# Fitting a nanobody to a strand and a hydrophobic patch on TusD

The site on the sulfurtransferase TusD posed two chemical problems at once. A strand offered backbone groups for hydrogen bonding, while the neighboring surface, partly helical, presented nonpolar side chains to be covered. An arginine on the strand added a positive charge at the end of a long hydrocarbon stem.

Target sequence: MKYIYTVMVTSSIYSSQNSISSFIFSRTVLNLGHSIYSVFFYGDGIFNGVTTSNMKNVHYINIEEEWKKIHDLHNVKLYLCINSLIQRGVVTKNADLGKEKNKKNISKAFSIVGFSRFLKSVKKSNRFMQF

Starting nanobody (VHH): EVQLLESGGGLVQPGGSLRLSCAASGRTSSIIAMGWFRQAPGKGREFVATILVIGGVPYYGDSVKGRFTISRDNSKNTAYLQMNSLRAEDTAVYYCAAYAGSVSLRGNEADVAYWGQGTQVTVSS

Predicted complex (target, then binder):
Amino acid sequence: MKYIYTVMVTSSIYSSQNSISSFIFSRTVLNLGHSIYSVFFYGDGIFNGVTTSNMKNVHYINIEEEWKKIHDLHNVKLYLCINSLIQRGVVTKNADLGKEKNKKNISKAFSIVGFSRFLKSVKKSNRFMQF
Amino acid sequence: EVQLLESGGGLVQPGGSLRLSCAASGRTSSIIAMGWFRQAPGKGREFVATILVIGGVPYYGDSVKGRFTISRDNSKNTAYLQMNSLRAEDTAVYYCAAYAGSVSLRGNEADVAYWGQGTQVTVSS
């Protein structure tokens, strides 16, 4: 049976292997012929889509780039929760989310969205997976 | 591990209402969704409803859509099933279900990580 997934990622790449597991899961189900409507990055999961300049990392996968590959190859929507970004100081409440300056730390493959897009994704899906 | 404690079952006349509760205790942070299945005499388990913990998105089986409402109190780790316009065919043992990791949104008992003990609902004149 072919599934349509919504995947929620709640873990940072810096604090948990769950973030890496979510990427591996997503790549695996797509390679098996299933679909992912969206990956919704919630809570600390938003750091999967945020570029940190000047960071040295000796043991890393560039997870942002790996998600971008999935987005480009399979047309998977990558959603960053707006409230999670605000709560963690990545964007401000009153910032114009369309401003180029505010988006320099976020790849174009990711979209900043509210919970209505999560609801739409789940309604378009028949399976939900949370990391 | 997680324990599920159901309450609220009983005897009710057709057209009546009941509200089931399912309180989760233990390692409840692993739960991503809660829901209900039911088993009528001589039948297999039938999906009733599911609700996601984050987002509160509900799903219903076709036989109960429009009559039953699932909700959740996150502070109490408790799911509720409001059952209205009850019919004789709603008579069953109702089992609370909790999901960890993944859930089929249209219900699949194979995905259930934890089951309650069941509560009887009887709809009879």

All structures and binding effects described here were computed, not measured. Residues are numbered sequentially along each chain, without an antibody numbering scheme, and belong to the binder unless marked as the target's.

In the starting model, CDR3 ran along the strand, with G101, V103 and L105 making backbone hydrogen bonds to target Q130, F128 and N126. S102, S104 and D111 engaged target R127. From CDR2, L52, I54, V57 and Y59 covered the nonpolar patch, while I32 of CDR1 lay against target F128 and Q130. Each design was made from the current lead and compared with it.

## 1. L105N+D111Q

Predicted affinity was about unchanged by L105N+D111Q, so the starting design remained the current lead. L105 had rested against target V122 and S125 through F128, with a backbone bond to target N126; asparagine only grazed target R127 and F128. Glutamine gave up the salt bridge from D111 to target R127. V57 gained contact with target F118, but I32 and Y59 lost contacts, leaving the even result hard to explain.

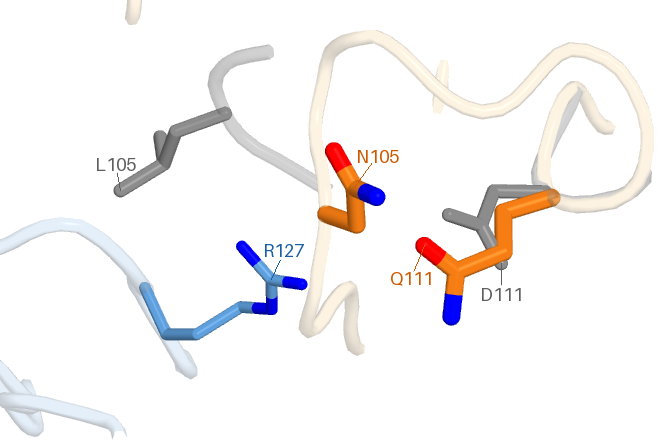
L105N+D111Q near target R127, with the old binder laid onto the new pose, old side chains gray, new ones orange and the target blue. Only one of the repeated predictions is pictured each time, with dashes for its possible hydrogen bonds; only those that persist from model to model count as bonds in the text.

## 2. I54V+L105G

The I54V+L105G design was predicted to bind more weakly. I54 had reached target M8, Y42 and F115, and valine is one carbon smaller, while glycine removed the side chain at 105 altogether. No reliable pose emerged, so reduced nonpolar burial and a looser CDR3 were only plausible causes.

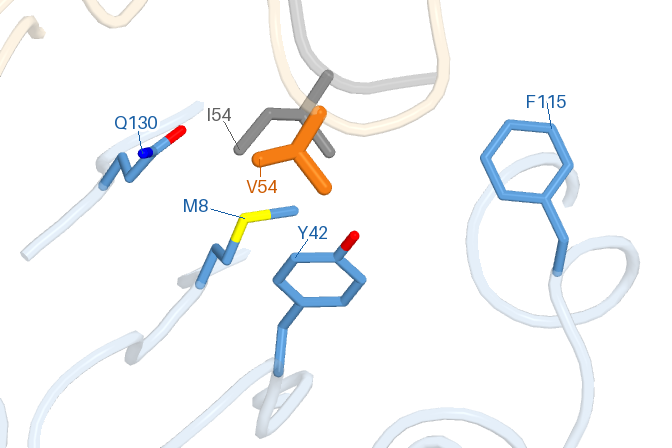
I54V with target M8, Y42, F115 and Q130.

## 3. G55I+V57D

With G55I+V57D, predicted affinity decreased sharply, and the binder could not be placed with confidence. G55 had skimmed target F115, F118 and L119, and V57 had leaned on target V122. Isoleucine may have crowded the helix, or aspartate may have paid a penalty for bringing charge to a nonpolar surface.

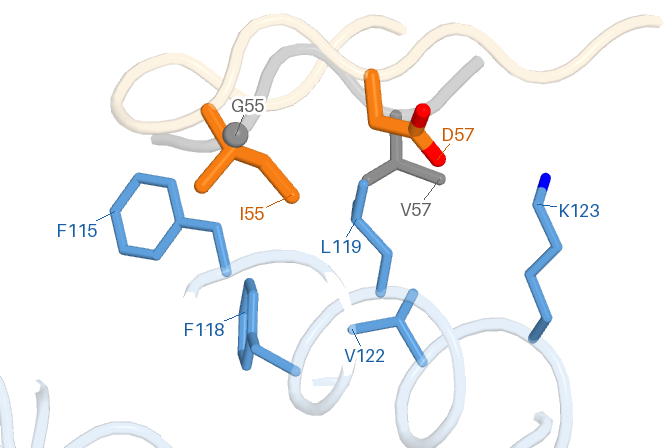
G55I+V57D beside target F115, F118, L119, V122 and K123.

## 4. L52F+I54L

L52F+I54L was far inferior by the score and gave no dependable pose. L52 had sat against target V122 and F128, and I54 against target M8, Y42 and F115. Both replacements were hydrophobic too, which suggested that size or branching mattered on this patch.

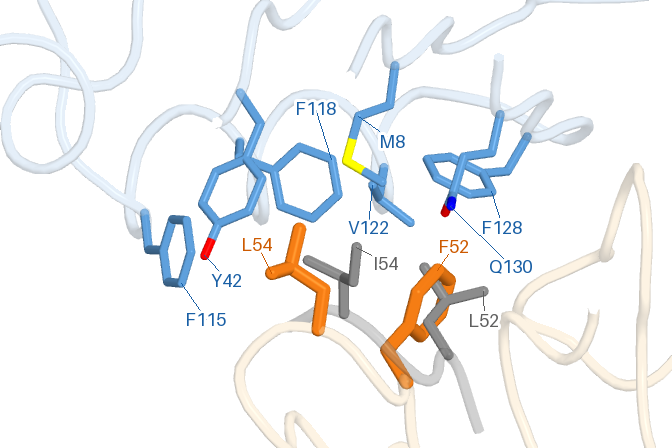
L52F+I54L among target M8, Y42, F115, F118, V122 and F128.

## 5. G55I+S102T

Much weaker binding was predicted for G55I+S102T, whose placement was uncertain. S102 had hydrogen-bonded to target R127 and touched target M129, and threonine retains a hydroxyl. Suspicion therefore fell on G55I, shared with design 3, although that mutation was never tested alone.

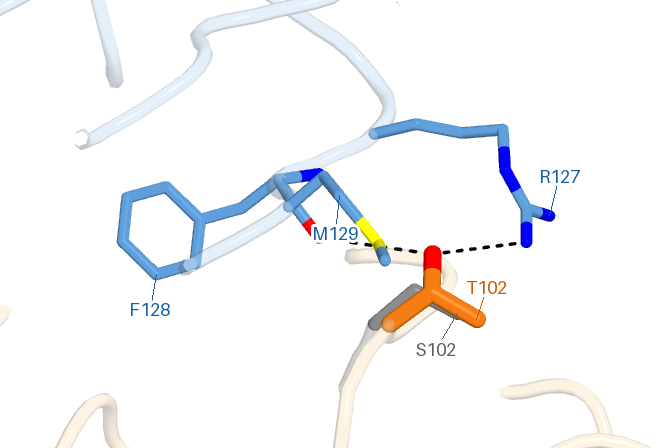
S102T beside target R127, F128 and M129.

## 6. V53T+A113G

Predicted affinity decreased with V53T+A113G. Neither position held a steady target contact before or after, yet L105 lost its packing against target R127 and F128. The mutations may have acted indirectly, by altering how the loops were supported.

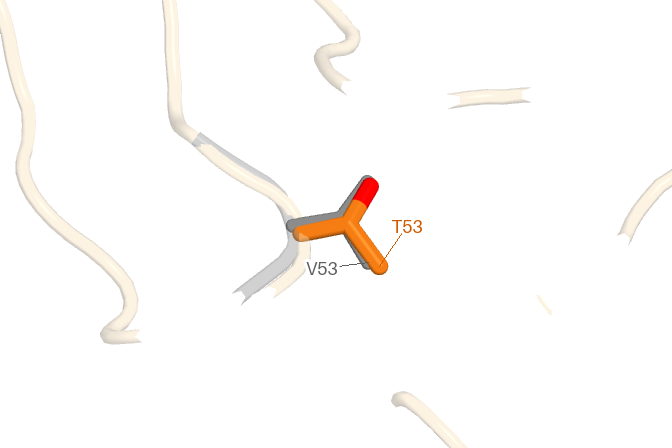
V53T, with no target residue near enough to draw.

## 7. L52P+G55F

The L52P+G55F design was predicted to bind far more weakly, and no convincing complex was found. Proline lacks a backbone NH and might have distorted CDR2 where leucine had met target V122 and F128. Phenylalanine at 55 might also have been too large for the space glycine occupied beside the target helix.

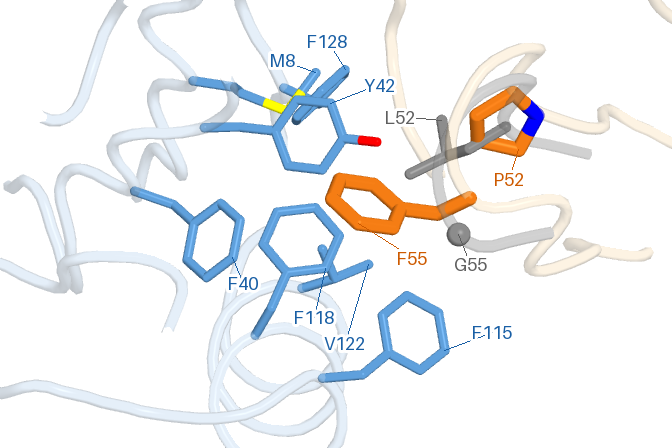
L52P+G55F with target M8, F40, Y42, F115, F118, V122 and F128.

## 8. S102F+V103F

S102F+V103F was about level by the score and was not kept. F102 lost serine's hydrogen bond but packed against target R127 and M129. F103 preserved both the backbone bond and the packing with target F128, while the D111 salt bridge disappeared. Added nonpolar surface may have offset the lost polar interactions.

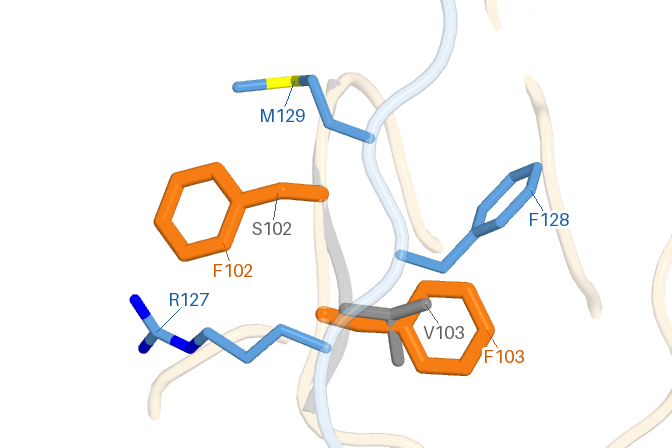
S102F+V103F along target R127, F128 and M129.

## 9. L52P+S102A

A large decrease in predicted affinity followed L52P+S102A, with no trustworthy pose. Alanine could not make serine's hydrogen bond to target R127, but design 8 had tolerated that loss. The likelier cause was L52P, which again removed leucine from target V122 and F128.

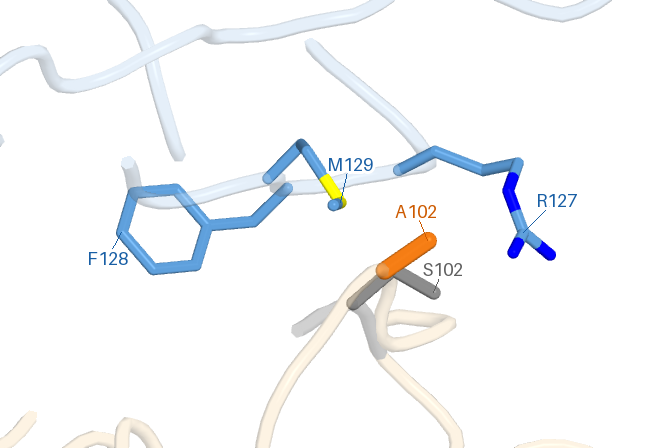
S102A near target R127, F128 and M129.

## 10. I54N+V103N

By the score, I54N+V103N was greatly inferior. Polar amides replaced side chains that had covered target M8, Y42 and F115 at one position and target F128 at the other. Burying an amide without hydrogen-bond partners is costly, a possible explanation that the unresolved pose could not confirm.

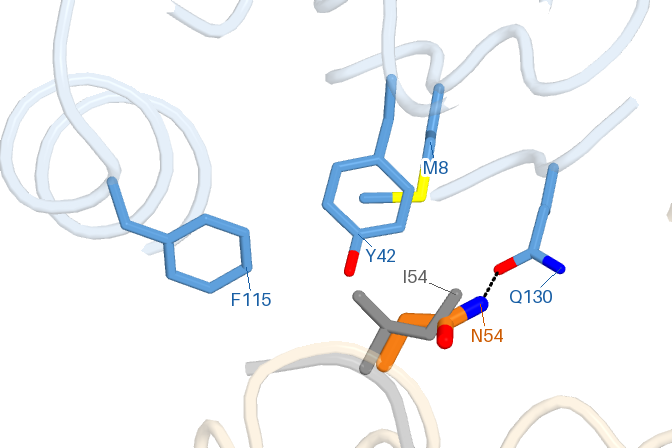
I54N with target M8, Y42, F115 and Q130.

## 11. I54P+G56N

The I54P+G56N design was predicted to bind more tightly and became the current lead. Proline kept the contact with target M8 but exchanged target Y42 and F115 for F118 and F128. Position 56 made no steady contact in either form, and Y59 lost its packing on target V122. Proline's ring may have suited the aromatic surface, or the pair may have stabilized the CDR2 turn.

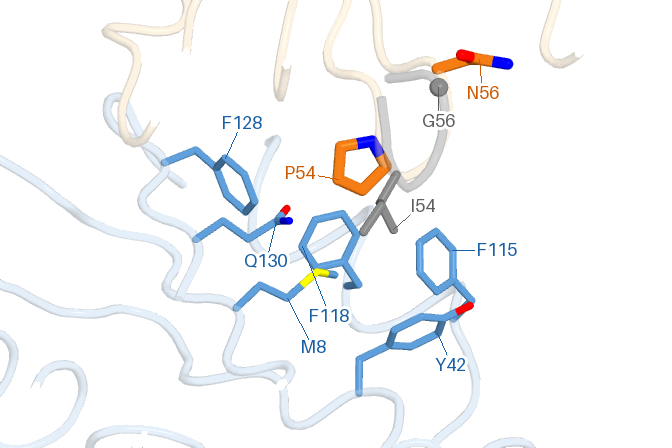
I54P+G56N among target M8, Y42, F115, F118 and F128.

## 12. A100V+N108S

Predicted affinity increased with A100V+N108S, and both mutations joined the current lead. Neither position engaged the target steadily before or after, so the contacts did not explain the gain. An effect on the shape of CDR3 was possible.

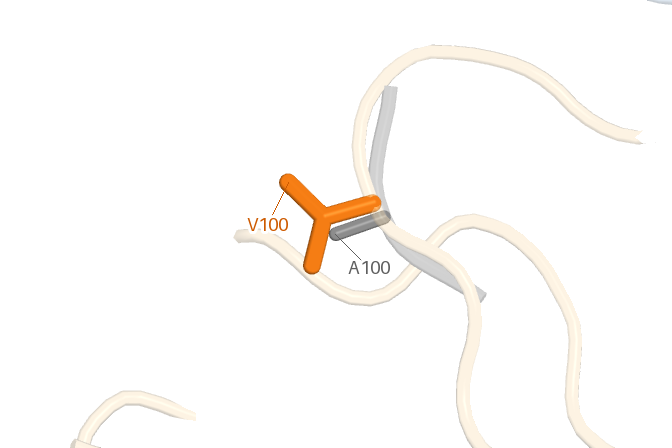
A100V, with no target residue within drawing distance.

## 13. S102R+L105Y

S102R+L105Y was predicted to bind much more weakly than the current lead, and its geometry remained uncertain. Arginine put a positive charge where serine had bonded to target R127, inviting repulsion. Tyrosine may have been too bulky where leucine had fitted against target N126, R127 and F128.

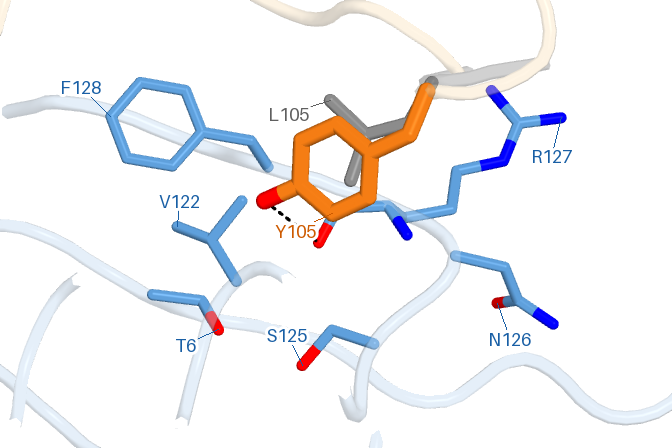
L105Y with target T6, V122 and S125 through F128.

## 14. Y59L+V103S

Y59L+V103S decreased predicted affinity steeply and left no reliable pose. In the current lead, Y59 only brushed target V122 and K123, whereas V103 lay against target F128. As in design 10, a polar residue at 103 may have covered that ring poorly, though losing the tyrosine could also have mattered.

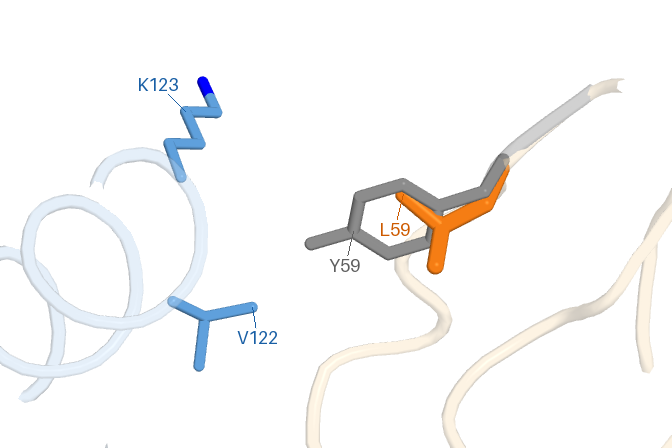
Y59L near target V122 and K123, with the variant laid onto the earlier design's pose.

## 15. V103M+R106H

Predicted binding held about steady with V103M+R106H, which was not carried forward. Methionine kept the backbone bond to target F128 but lost valine's packing there, and neither residue at 106 made steady contact. New packing of S102 on target M129 and L105 on target V122 may have compensated.

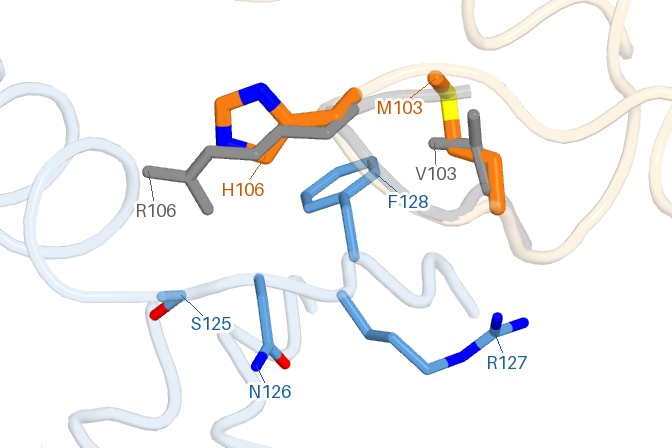
V103M+R106H beside target S125, N126, R127 and F128.

## 16. P54I+S104G

P54I+S104G was comparable by the score, so the current lead stayed. The restored isoleucine touched target M8 and F118, as proline had, and reached target F115 instead of F128. Glycine lost the hydrogen bond from S104 to target R127. Unless the two effects cancelled, neither proline nor that bond was essential, a reason not to credit design 11 to proline alone.

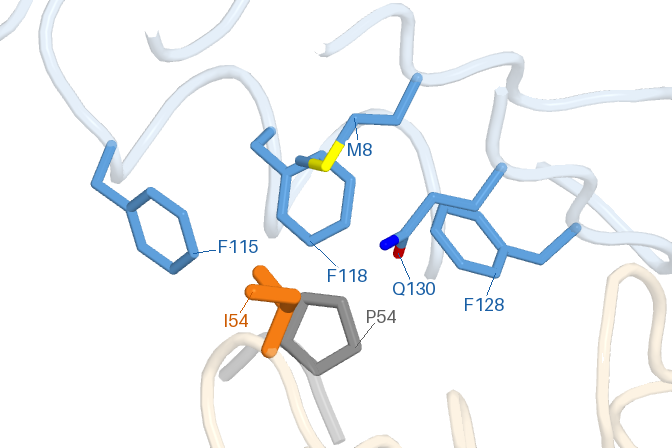
P54I with target M8, F115, F118, F128 and Q130.

## 17. S102L+S104T

S102L+S104T was superior by the score and became the current lead. Leucine traded serine's hydrogen bond for packing against target R127 and M129. Threonine kept the hydrogen bond from position 104 to target R127 and added packing on it, while the D111 salt bridge was lost. Together, the mutations may have gained by using the arginine's hydrocarbon stem as a binding surface.

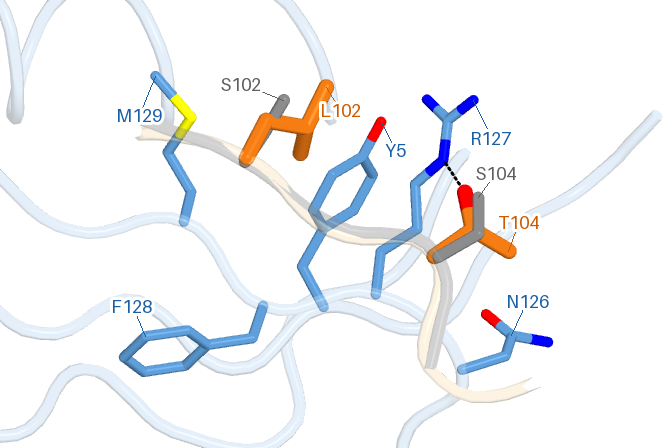
S102L+S104T with target Y5, N126, R127, F128 and M129.

## 18. L105F+D111S

Weaker binding was predicted for L105F+D111S, and it was set aside. Phenylalanine retained leucine's backbone bond and its packing on target N126, R127 and F128, and also reached target S125. Serine removed only a glancing contact between D111 and target R127. These contacts offered no clear reason for the decrease.

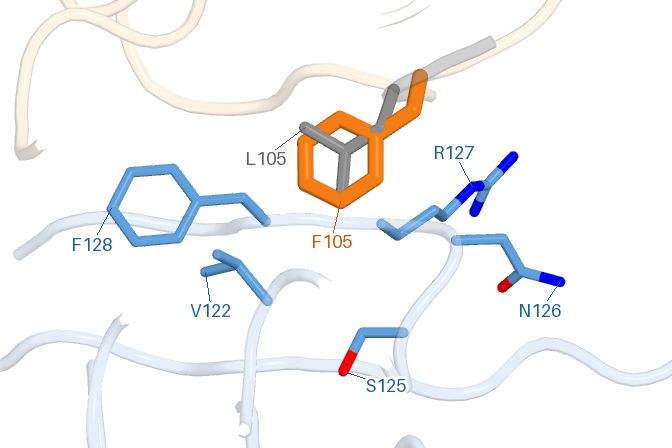
L105F beside target V122 and S125 through F128.

## The resulting nanobody

Design 17 was the best overall, carrying I54P+G56N+A100V+S102L+S104T+N108S. It was predicted to bind far more tightly than the starting nanobody, and its interface was modelled with confidence.

Final sequence: EVQLLESGGGLVQPGGSLRLSCAASGRTSSIIAMGWFRQAPGKGREFVATILVPGNVPYYGDSVKGRFTISRDNSKNTAYLQMNSLRAEDTAVYYCAAYVGLVTLRGSEADVAYWGQGTQVTVSS

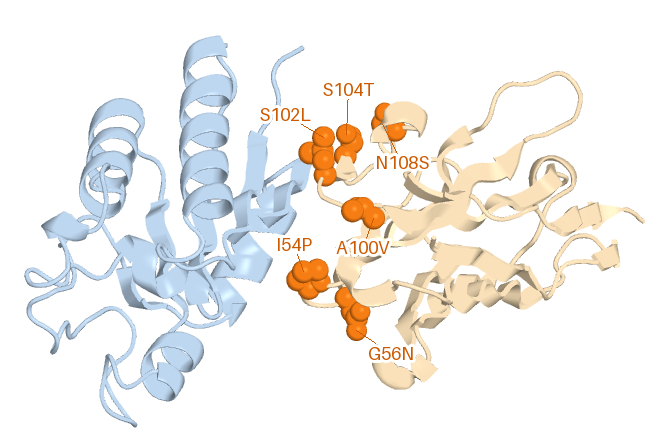
The whole final complex, with the target pale blue, the binder pale orange and side chains that differ from the start as orange spheres.

## What the predictions favored

Along the target strand, the predictions favored backbone hydrogen bonds from binder positions 101, 103 and 105 to target Q130, F128 and N126, with I32 packed alongside. Position 103 accepted nonpolar valine, phenylalanine or methionine. Target R127 was best served by leucine at 102 together with the methyl and hydroxyl of threonine at 104, and the D111 salt bridge appeared dispensable. Leucine remained a sound choice at 105, although one design tolerated asparagine.

Over target F118, V122 and F128, the predictions favored moderately sized nonpolar side chains: leucine at 52, proline or isoleucine at 54 and valine at 57. Glycine stayed at 55, and Y59 supplied a hydrogen bond to the backbone of target V122. Positions without steady target contacts also mattered, in both directions.

The choices to avoid were those that accompanied weaker predicted binding: proline or phenylalanine at 52, bulk at 55, charge at 57 or 102, asparagine at 54, small polar residues at 103, and glycine or aromatic rings at 105. Because every mutation came with a partner, each of these warnings remains an inference.